Designing a nanobody against a RelE/ParE family toxin

The target is a type II toxin-antitoxin system RelE/ParE family toxin from Pseudomonadota.

Target sequence: MPTKKPIIWMGSSRSDLTKMPEAVKKDFGGALHGAQEGRSPEQAKALKGKVKGAVQLSEDDDGDTYRAVYTTELNDIVYVLHCFQKKSKSGISTPRIDVDLIERRLKDARMLHKQRRKAKR

Starting nanobody, numbered sequentially along the chain: QVQLQESGGGLVQPGGSLRLSCAASGLSISTNYMSWYRQAPGKERELVATTGPFDIDTQYADSVKGRFTISRDNAKNTVSLQMNSLKPEDTAVYYCNLEYFYYGGFRNYWGQGTQVTVSS

The two are predicted to dock like this:
Amino acid sequence: MPTKKPIIWMGSSRSDLTKMPEAVKKDFGGALHGAQEGRSPEQAKALKGKVKGAVQLSEDDDGDTYRAVYTTELNDIVYVLHCFQKKSKSGISTPRIDVDLIERRLKDARMLHKQRRKAKR
Amino acid sequence: QVQLQESGGGLVQPGGSLRLSCAASGLSISTNYMSWYRQAPGKERELVATTGPFDIDTQYADSVKGRFTISRDNAKNTVSLQMNSLKPEDTAVYYCNLEYFYYGGFRNYWGQGTQVTVSS
Repeated sequence: MPTKKPIIWMGSSRSDLTKMPEAVKKDFGGALHGAQEGRSPEQAKALKGKVKGAVQLSEDDDGDTYRAVYTTELNDIVYVLHCFQKKSKSGISTPRIDVDLIERRLKDARMLHKQRRKAKR
Repeated sequence: QVQLQESGGGLVQPGGSLRLSCAASGLSISTNYMSWYRQAPGKERELVATTGPFDIDTQYADSVKGRFTISRDNAKNTVSLQMNSLKPEDTAVYYCNLEYFYYGGFRNYWGQGTQVTVSS
């Protein structure tokens, strides 16, 4: 029957997620579990531009916004790229430092995915 | 019931080799991170090697790079640690670890450990 996709945690994304409030971790955990089963979580938004191919989860807790970014386009693996808290002073856009990190880790995930296919067997 | 059973530990001379094996039951290793940790007397347990699903994201502690190799055999549901060029500082109890991402968190399963002693 369908197998659950494994998760690969890029960089510090695993430890960054574990530091989030419990309610946020549970919501992101549920959404990531759905992604592992091939579902598109309702709270997921596809990212565009230089980070196209990644999706973003957002969750508010106690006035703060938390985000988890992952990719589903690299078949059979969920790559979690970046988990972070967005301080809401500007409120509108993701800070440039986080966008740059997502872009770098997306490129890294694509490279790992290619290497997996070459090294398989 | 998830169980991990290590084997292959023992006494070896400096410069020697050992191969540790970890047999898993109750869960498949194929889609999970598998790791080896070690704990020397009086020290904290430390990561030695880890490998992700399909051998992606394989990493080693700096102290063992080039000497130790982690590998998995999904068909036998086992993970192994080949240890070459052993040094007295490698003396420790070695533990197999399976990290399972479960809805909202991480579960870690541990073996009972296998003793490796490198003695001149």

All structures here are predicted, and the binding outcomes are computed from them rather than measured.

Mutant 1. Under the binder swaps Asp57 to Glu and Tyr100 to Ser, predicted affinity holds steady. Position 57 in CDR2 only grazes target Trp9 either way, while Ser100 in CDR3 gains a hydrogen bond to target Lys4. Gains and losses elsewhere seem to cancel, and the starting design remains the parent sequence, the running best.

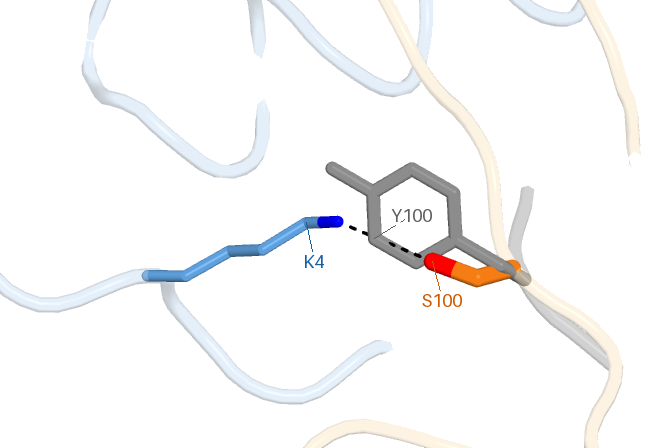
Tyr100 to Ser near target Lys4, with the old binder laid onto the new pose, the old side chain gray, the new one orange and target residues blue. These views use one predicted model apiece and draw its polar contacts as dashes; only those that persist from model to model count as bonds in the text.

Mutant 2. For binding, Glu99 to Asp with Phe101 to Glu is predicted to be harmful. In the parent's CDR3, Glu99 forms a salt bridge with target Arg14, and Phe101 lies against target Ile7, Trp9, Gly29 and Leu32. The mutant cannot be placed reliably. A charge on that greasy patch is a likely problem, though shortening the acid at 99 may also hurt.

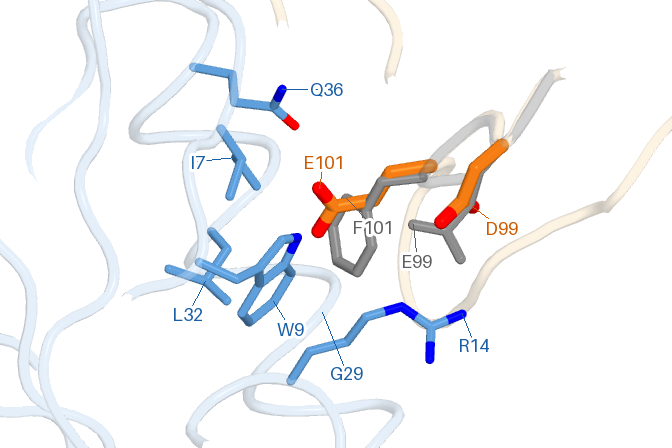
Phe101 to Glu and Glu99 to Asp, laid onto the earlier pose near target Ile7, Trp9, Arg14 and Leu32.

Mutant 3. Tyr33 to Ile with Ile56 to Leu makes modelled binding weaker. Tyr33 in CDR1 rests on the target strand at Ile8 and Trp9 and hydrogen-bonds to the Trp9 backbone, which an isoleucine side chain cannot do. Ile56 in CDR2 meets target Ile8 and Arg116. Without a dependable mutant structure, I cannot divide the blame.

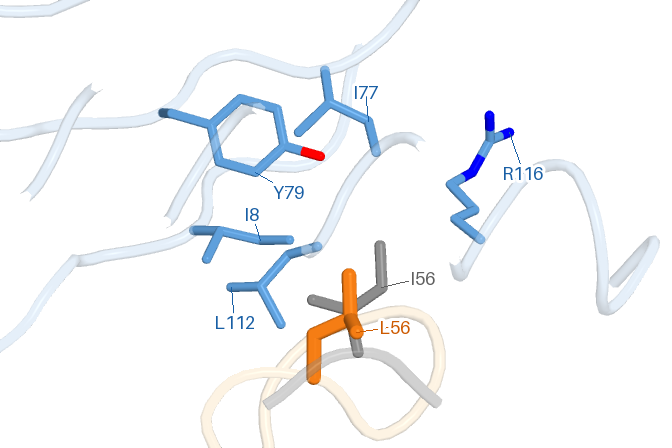
Ile56 to Leu beside target Ile8, Ile77, Leu112 and Arg116.

Mutant 4. Upon swapping Pro53 to Thr and Phe106 to Thr, the complex is expected to form less readily. Pro53 in CDR2 sits on target Pro6 and Ile8, and Phe106 in CDR3 covers target Trp9, Arg14 and Thr18. No convincing pose emerges, perhaps because two nonpolar rings give way to small polar groups.

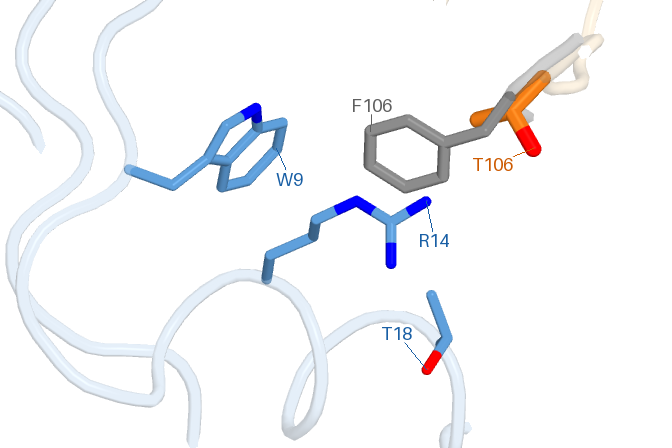
Phe106 to Thr, laid onto the earlier pose near target Trp9, Arg14 and Thr18.

Mutant 5. The way I see it, Thr31 to Phe is a loss for predicted binding. Thr31 in CDR1 tucks against target Pro6. The mutant's placement is uncertain, but I suspect a phenyl ring is too bulky for so close an approach.

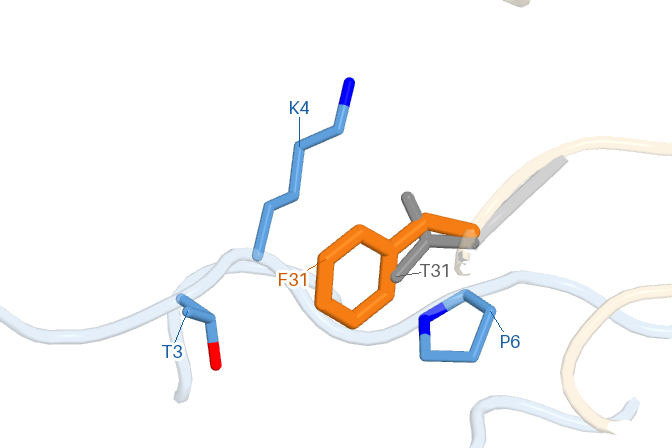
Thr31 to Phe, laid onto the earlier pose near target Thr3, Lys4 and Pro6.

Mutant 6. There is reason to expect that Ser30 to Arg makes binding stronger. The CDR1 serine has no consistent partner, whereas arginine hydrogen-bonds to target Thr3, presumably thanks to its longer reach. Arg30 joins the parent sequence.

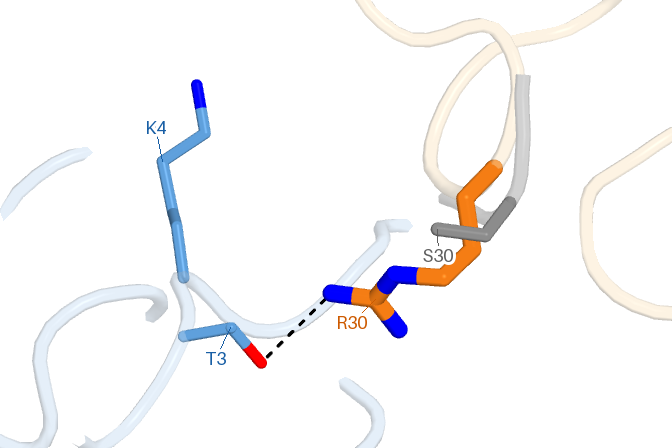
Ser30 to Arg beside target Thr3 and Lys4.

Mutant 7. Under Arg30 to Ser and Thr31 to Ser, computed affinity goes down. Ser31 still touches target Pro6, and binder Phe101 gains a backbone hydrogen bond to target Lys4, but the bond to target Thr3 is gone. Undoing the previous gain may be explanation enough.

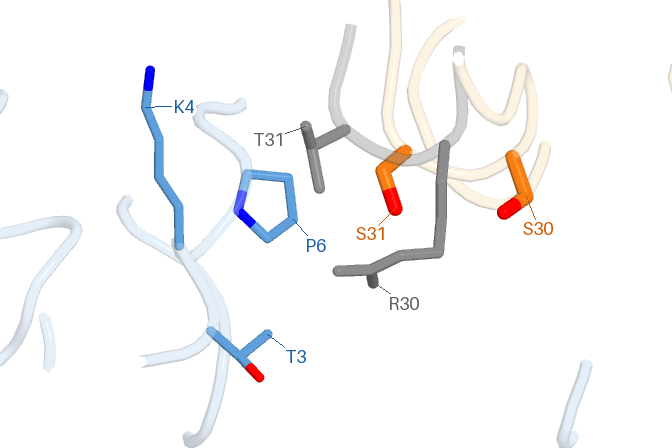
Thr31 to Ser and Arg30 to Ser beside target Thr3, Lys4 and Pro6.

Mutant 8. For binding, Arg30 to Tyr with Tyr33 to Val is predicted to be very harmful. The swaps remove the side chains that hydrogen-bond to target Thr3 and the target Trp9 backbone. Losing both CDR1 tethers may be why no trustworthy pose remains.

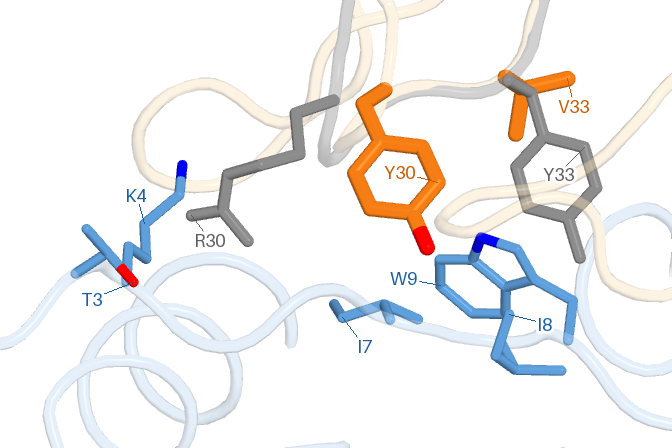
Arg30 to Tyr and Tyr33 to Val, laid onto the earlier pose near target Thr3, Ile8 and Trp9.

Mutant 9. Tyr33 to Ser with Tyr103 to Phe leaves modelled binding about the same. Ser33 only brushes target Trp9 and Arg14, and Phe103 loosens CDR3's contact with target Gly30 and His33. The pose shifts: binder Phe106 leaves target Trp9 and Arg14, while binder Thr31 meets target Lys4 and Lys5 and pairs backbones with target Ile7. That may compensate, but the parent sequence stays unchanged.

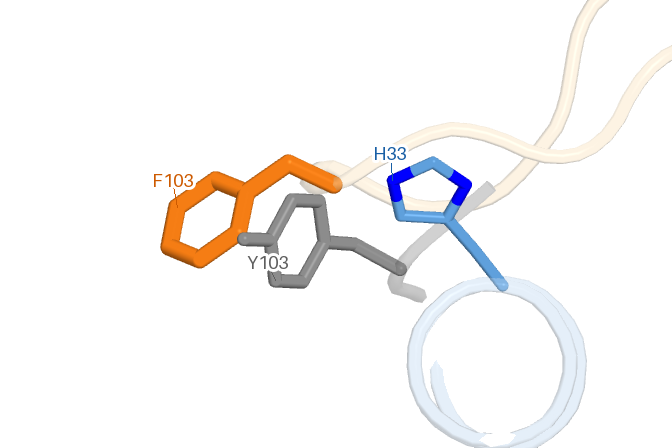
Tyr103 to Phe near target His33, with the old binder laid onto the new pose.

Mutant 10. Upon swapping Thr31 to Ser and Phe101 to Asp, the complex is expected to form far less readily. Thr31 touches target Pro6, and Phe101 occupies the patch of target Ile7, Trp9, Leu17, Gly29 and Leu32. The mutant has no reliable pose. I again suspect the cost of burying a carboxylate, although Ser31 may contribute.

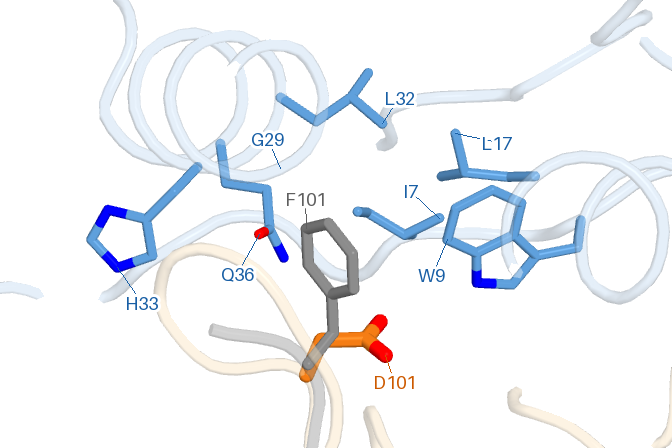
Phe101 to Asp among target Ile7, Trp9, Leu17, Gly29 and Leu32.

Mutant 11. As I read it, Ile56 to Val is a loss for predicted binding. Isoleucine spans target Ile8 and Arg116, and valine is one carbon smaller. Poorer packing in this parent sequence is plausible, but the mutant structure is too uncertain to show it.

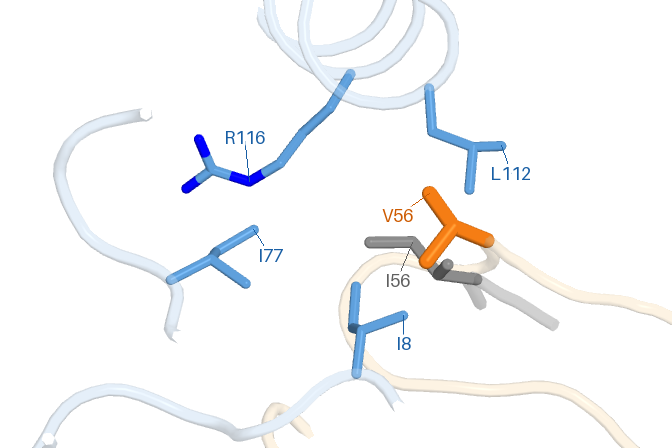
Ile56 to Val beside target Ile8, Ile77, Leu112 and Arg116.

Mutant 12. There is reason to expect that Phe101 to Thr with Asn108 to Leu makes binding stronger. Thr101 trades the ring's hydrophobic contacts for hydrogen bonds to target Lys4 and Gln36 and packing against target His33. Binder Thr31 gains backbone pairing with target Ile7, while binder Tyr103 eases off the target helix. Position 108 has no steady contact, so I favor Thr101 as the cause, without proof. Both swaps enter the parent sequence.

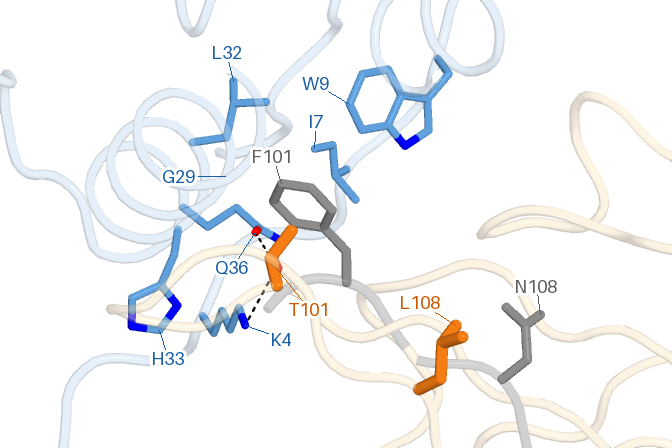
Phe101 to Thr and Asn108 to Leu, with target Lys4, Ile7, Trp9, His33 and Gln36.

Mutant 13. Under Ile56 to Val and Tyr100 to Glu, predicted affinity goes up. Tyr100 merely leans on target Lys4, whereas Glu100 forms a salt bridge with it. Val56 keeps target Ile8 and adds Leu112, and binder Phe106 picks up target Arg14. Since valine alone hurts in mutant 11, either the charge pair outweighs it or the altered interface suits it better. Both swaps are kept.

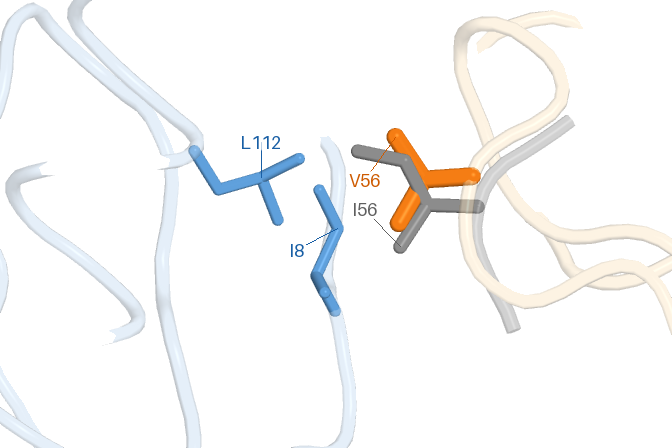
Ile56 to Val beside target Ile8 and Leu112.

Mutant 14. For binding, Ser28 to Thr with Leu108 to Glu is computed to be beneficial. Neither position, in CDR1 and CDR3 respectively, touches the target consistently before or after, so the contacts do not explain the gain. Both swaps pass into the parent sequence.

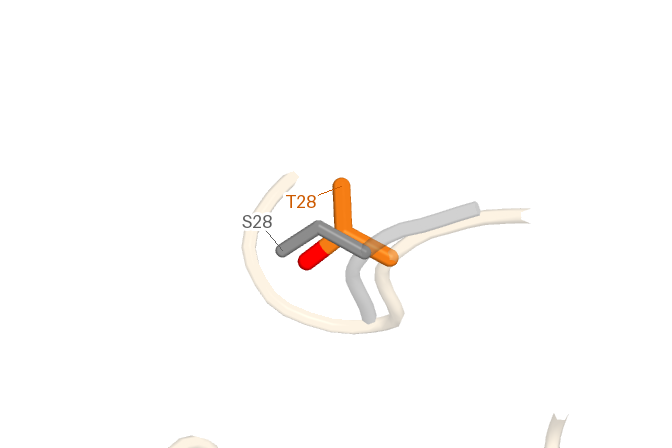
Ser28 to Thr, with no target residue close enough to draw.

Mutant 15. Thr101 to Gln with Gly104 to Glu makes modelled binding much weaker. Gln101 reaches target Ile7 but loses threonine's side-chain hydrogen bonds to target Lys4 and Gln36, and binder Glu100 loses its salt bridge. The longer side chain may upset this polar network. Position 104 only skims target Lys26 either way, though replacing glycine could strain the loop.

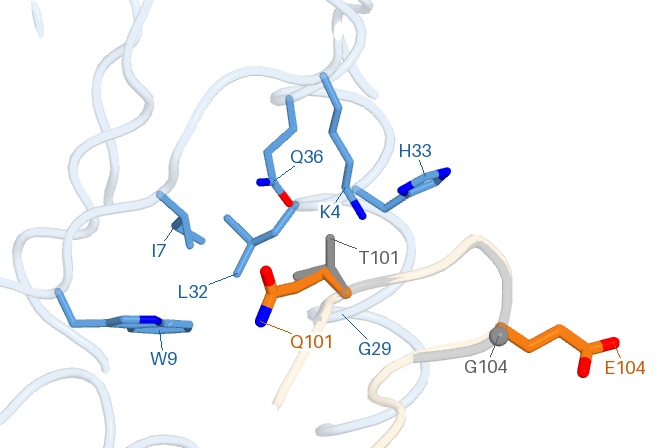
Thr101 to Gln and Gly104 to Glu, with target Lys4, Ile7, His33 and Gln36.

Mutant 16. Upon swapping Tyr33 to Arg and Tyr103 to Met, the complex is expected to form less readily. Arg33 gives up the bond to the target Trp9 backbone and sits against target Arg14, where like charges probably repel. Binder Thr31 also loses its backbone pairing, while position 103 remains peripheral.

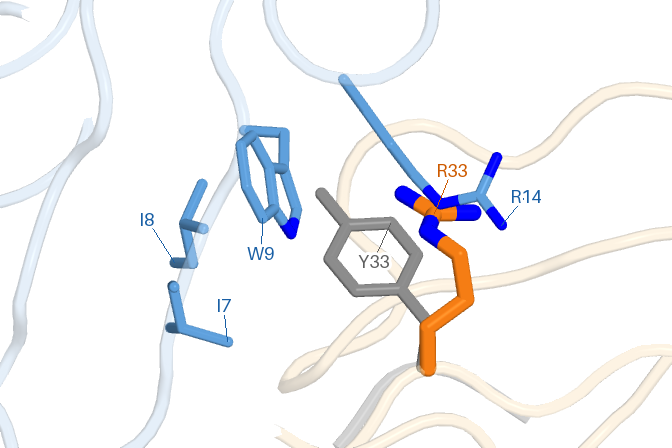
Tyr33 to Arg beside target Ile7, Ile8, Trp9 and Arg14.

Mutant 17. To my eye, Pro53 to Val is a large loss for predicted binding. Valine keeps target Pro6 but lets go of Ile8. Further away, binder Thr31 unpairs from target Ile7 and binder Phe106 leaves target Arg14, suggesting that proline's rigid ring helps seat the whole binding face.

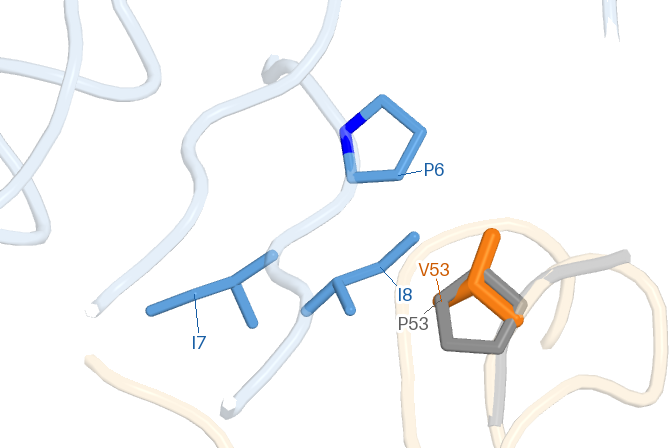
Pro53 to Val beside target Pro6, Ile7 and Ile8.

Mutant 18. There is reason to expect that Thr31 to Ile with Tyr33 to Met makes binding weaker. Ile31 lies along target Lys4, Lys5 and Pro6, and Met33 along target Trp9 and Arg14, but the hydrogen bonds to the target backbone at Ile7 and Trp9 disappear. Nonpolar contact apparently does not replace them.

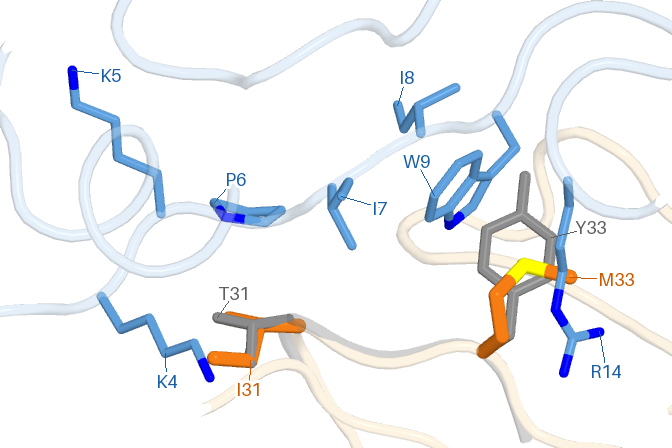
Thr31 to Ile and Tyr33 to Met beside target Lys4 through Trp9 and Arg14.

The best design is mutant 14, predicted to bind far better than the start, with a confidently modelled interface. Its net swaps are Ser28 to Thr, Ser30 to Arg, Ile56 to Val, Tyr100 to Glu, Phe101 to Thr and Asn108 to Glu.

Final sequence: QVQLQESGGGLVQPGGSLRLSCAASGLTIRTNYMSWYRQAPGKERELVATTGPFDVDTQYADSVKGRFTISRDNAKNTVSLQMNSLKPEDTAVYYCNLEETYYGGFREYWGQGTQVTVSS

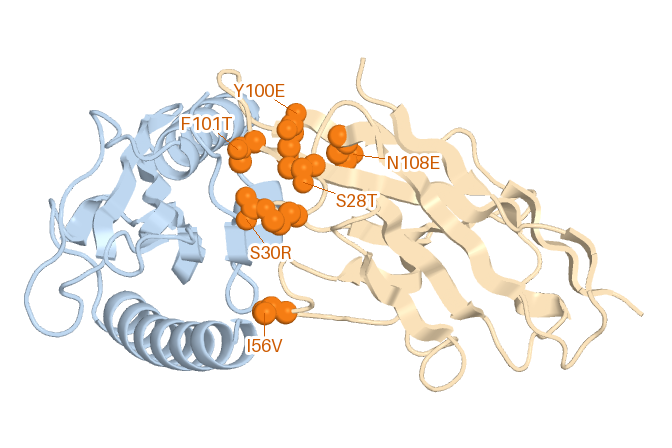
The final complex, with the target pale blue, the binder pale orange and side chains that differ from the start as orange spheres.

The predictions favor a binder that grips the target from Lys4 to Trp9 through both packing and backbone hydrogen bonds. On the binder, that means a compact Thr31 pairing with target Ile7, Tyr33 bonding to target Trp9, and a rigid Pro53 over target Pro6 and Ile8. Hydrophobic Phe54 and Val56 extend the contact toward target Arg116 and Leu112, while aromatic Phe106 covers target Trp9, Leu17 and Gly29. In CDR3, the models favor acids at 99 and 100, facing target Arg14 and Lys4, and a small, neutral, hydrogen-bonding threonine at 101. Arg30 helps when introduced, though it is not a steady contact in the final model.

The clearest things to avoid are a bulky ring at binder position 31 and valine at 53. On the weaker evidence of paired swaps, the predictions also disfavor acids or glutamine at 101, threonine at 106, and aliphatic or positively charged side chains at 33, where the only tolerated replacement, serine, comes with a shifted pose.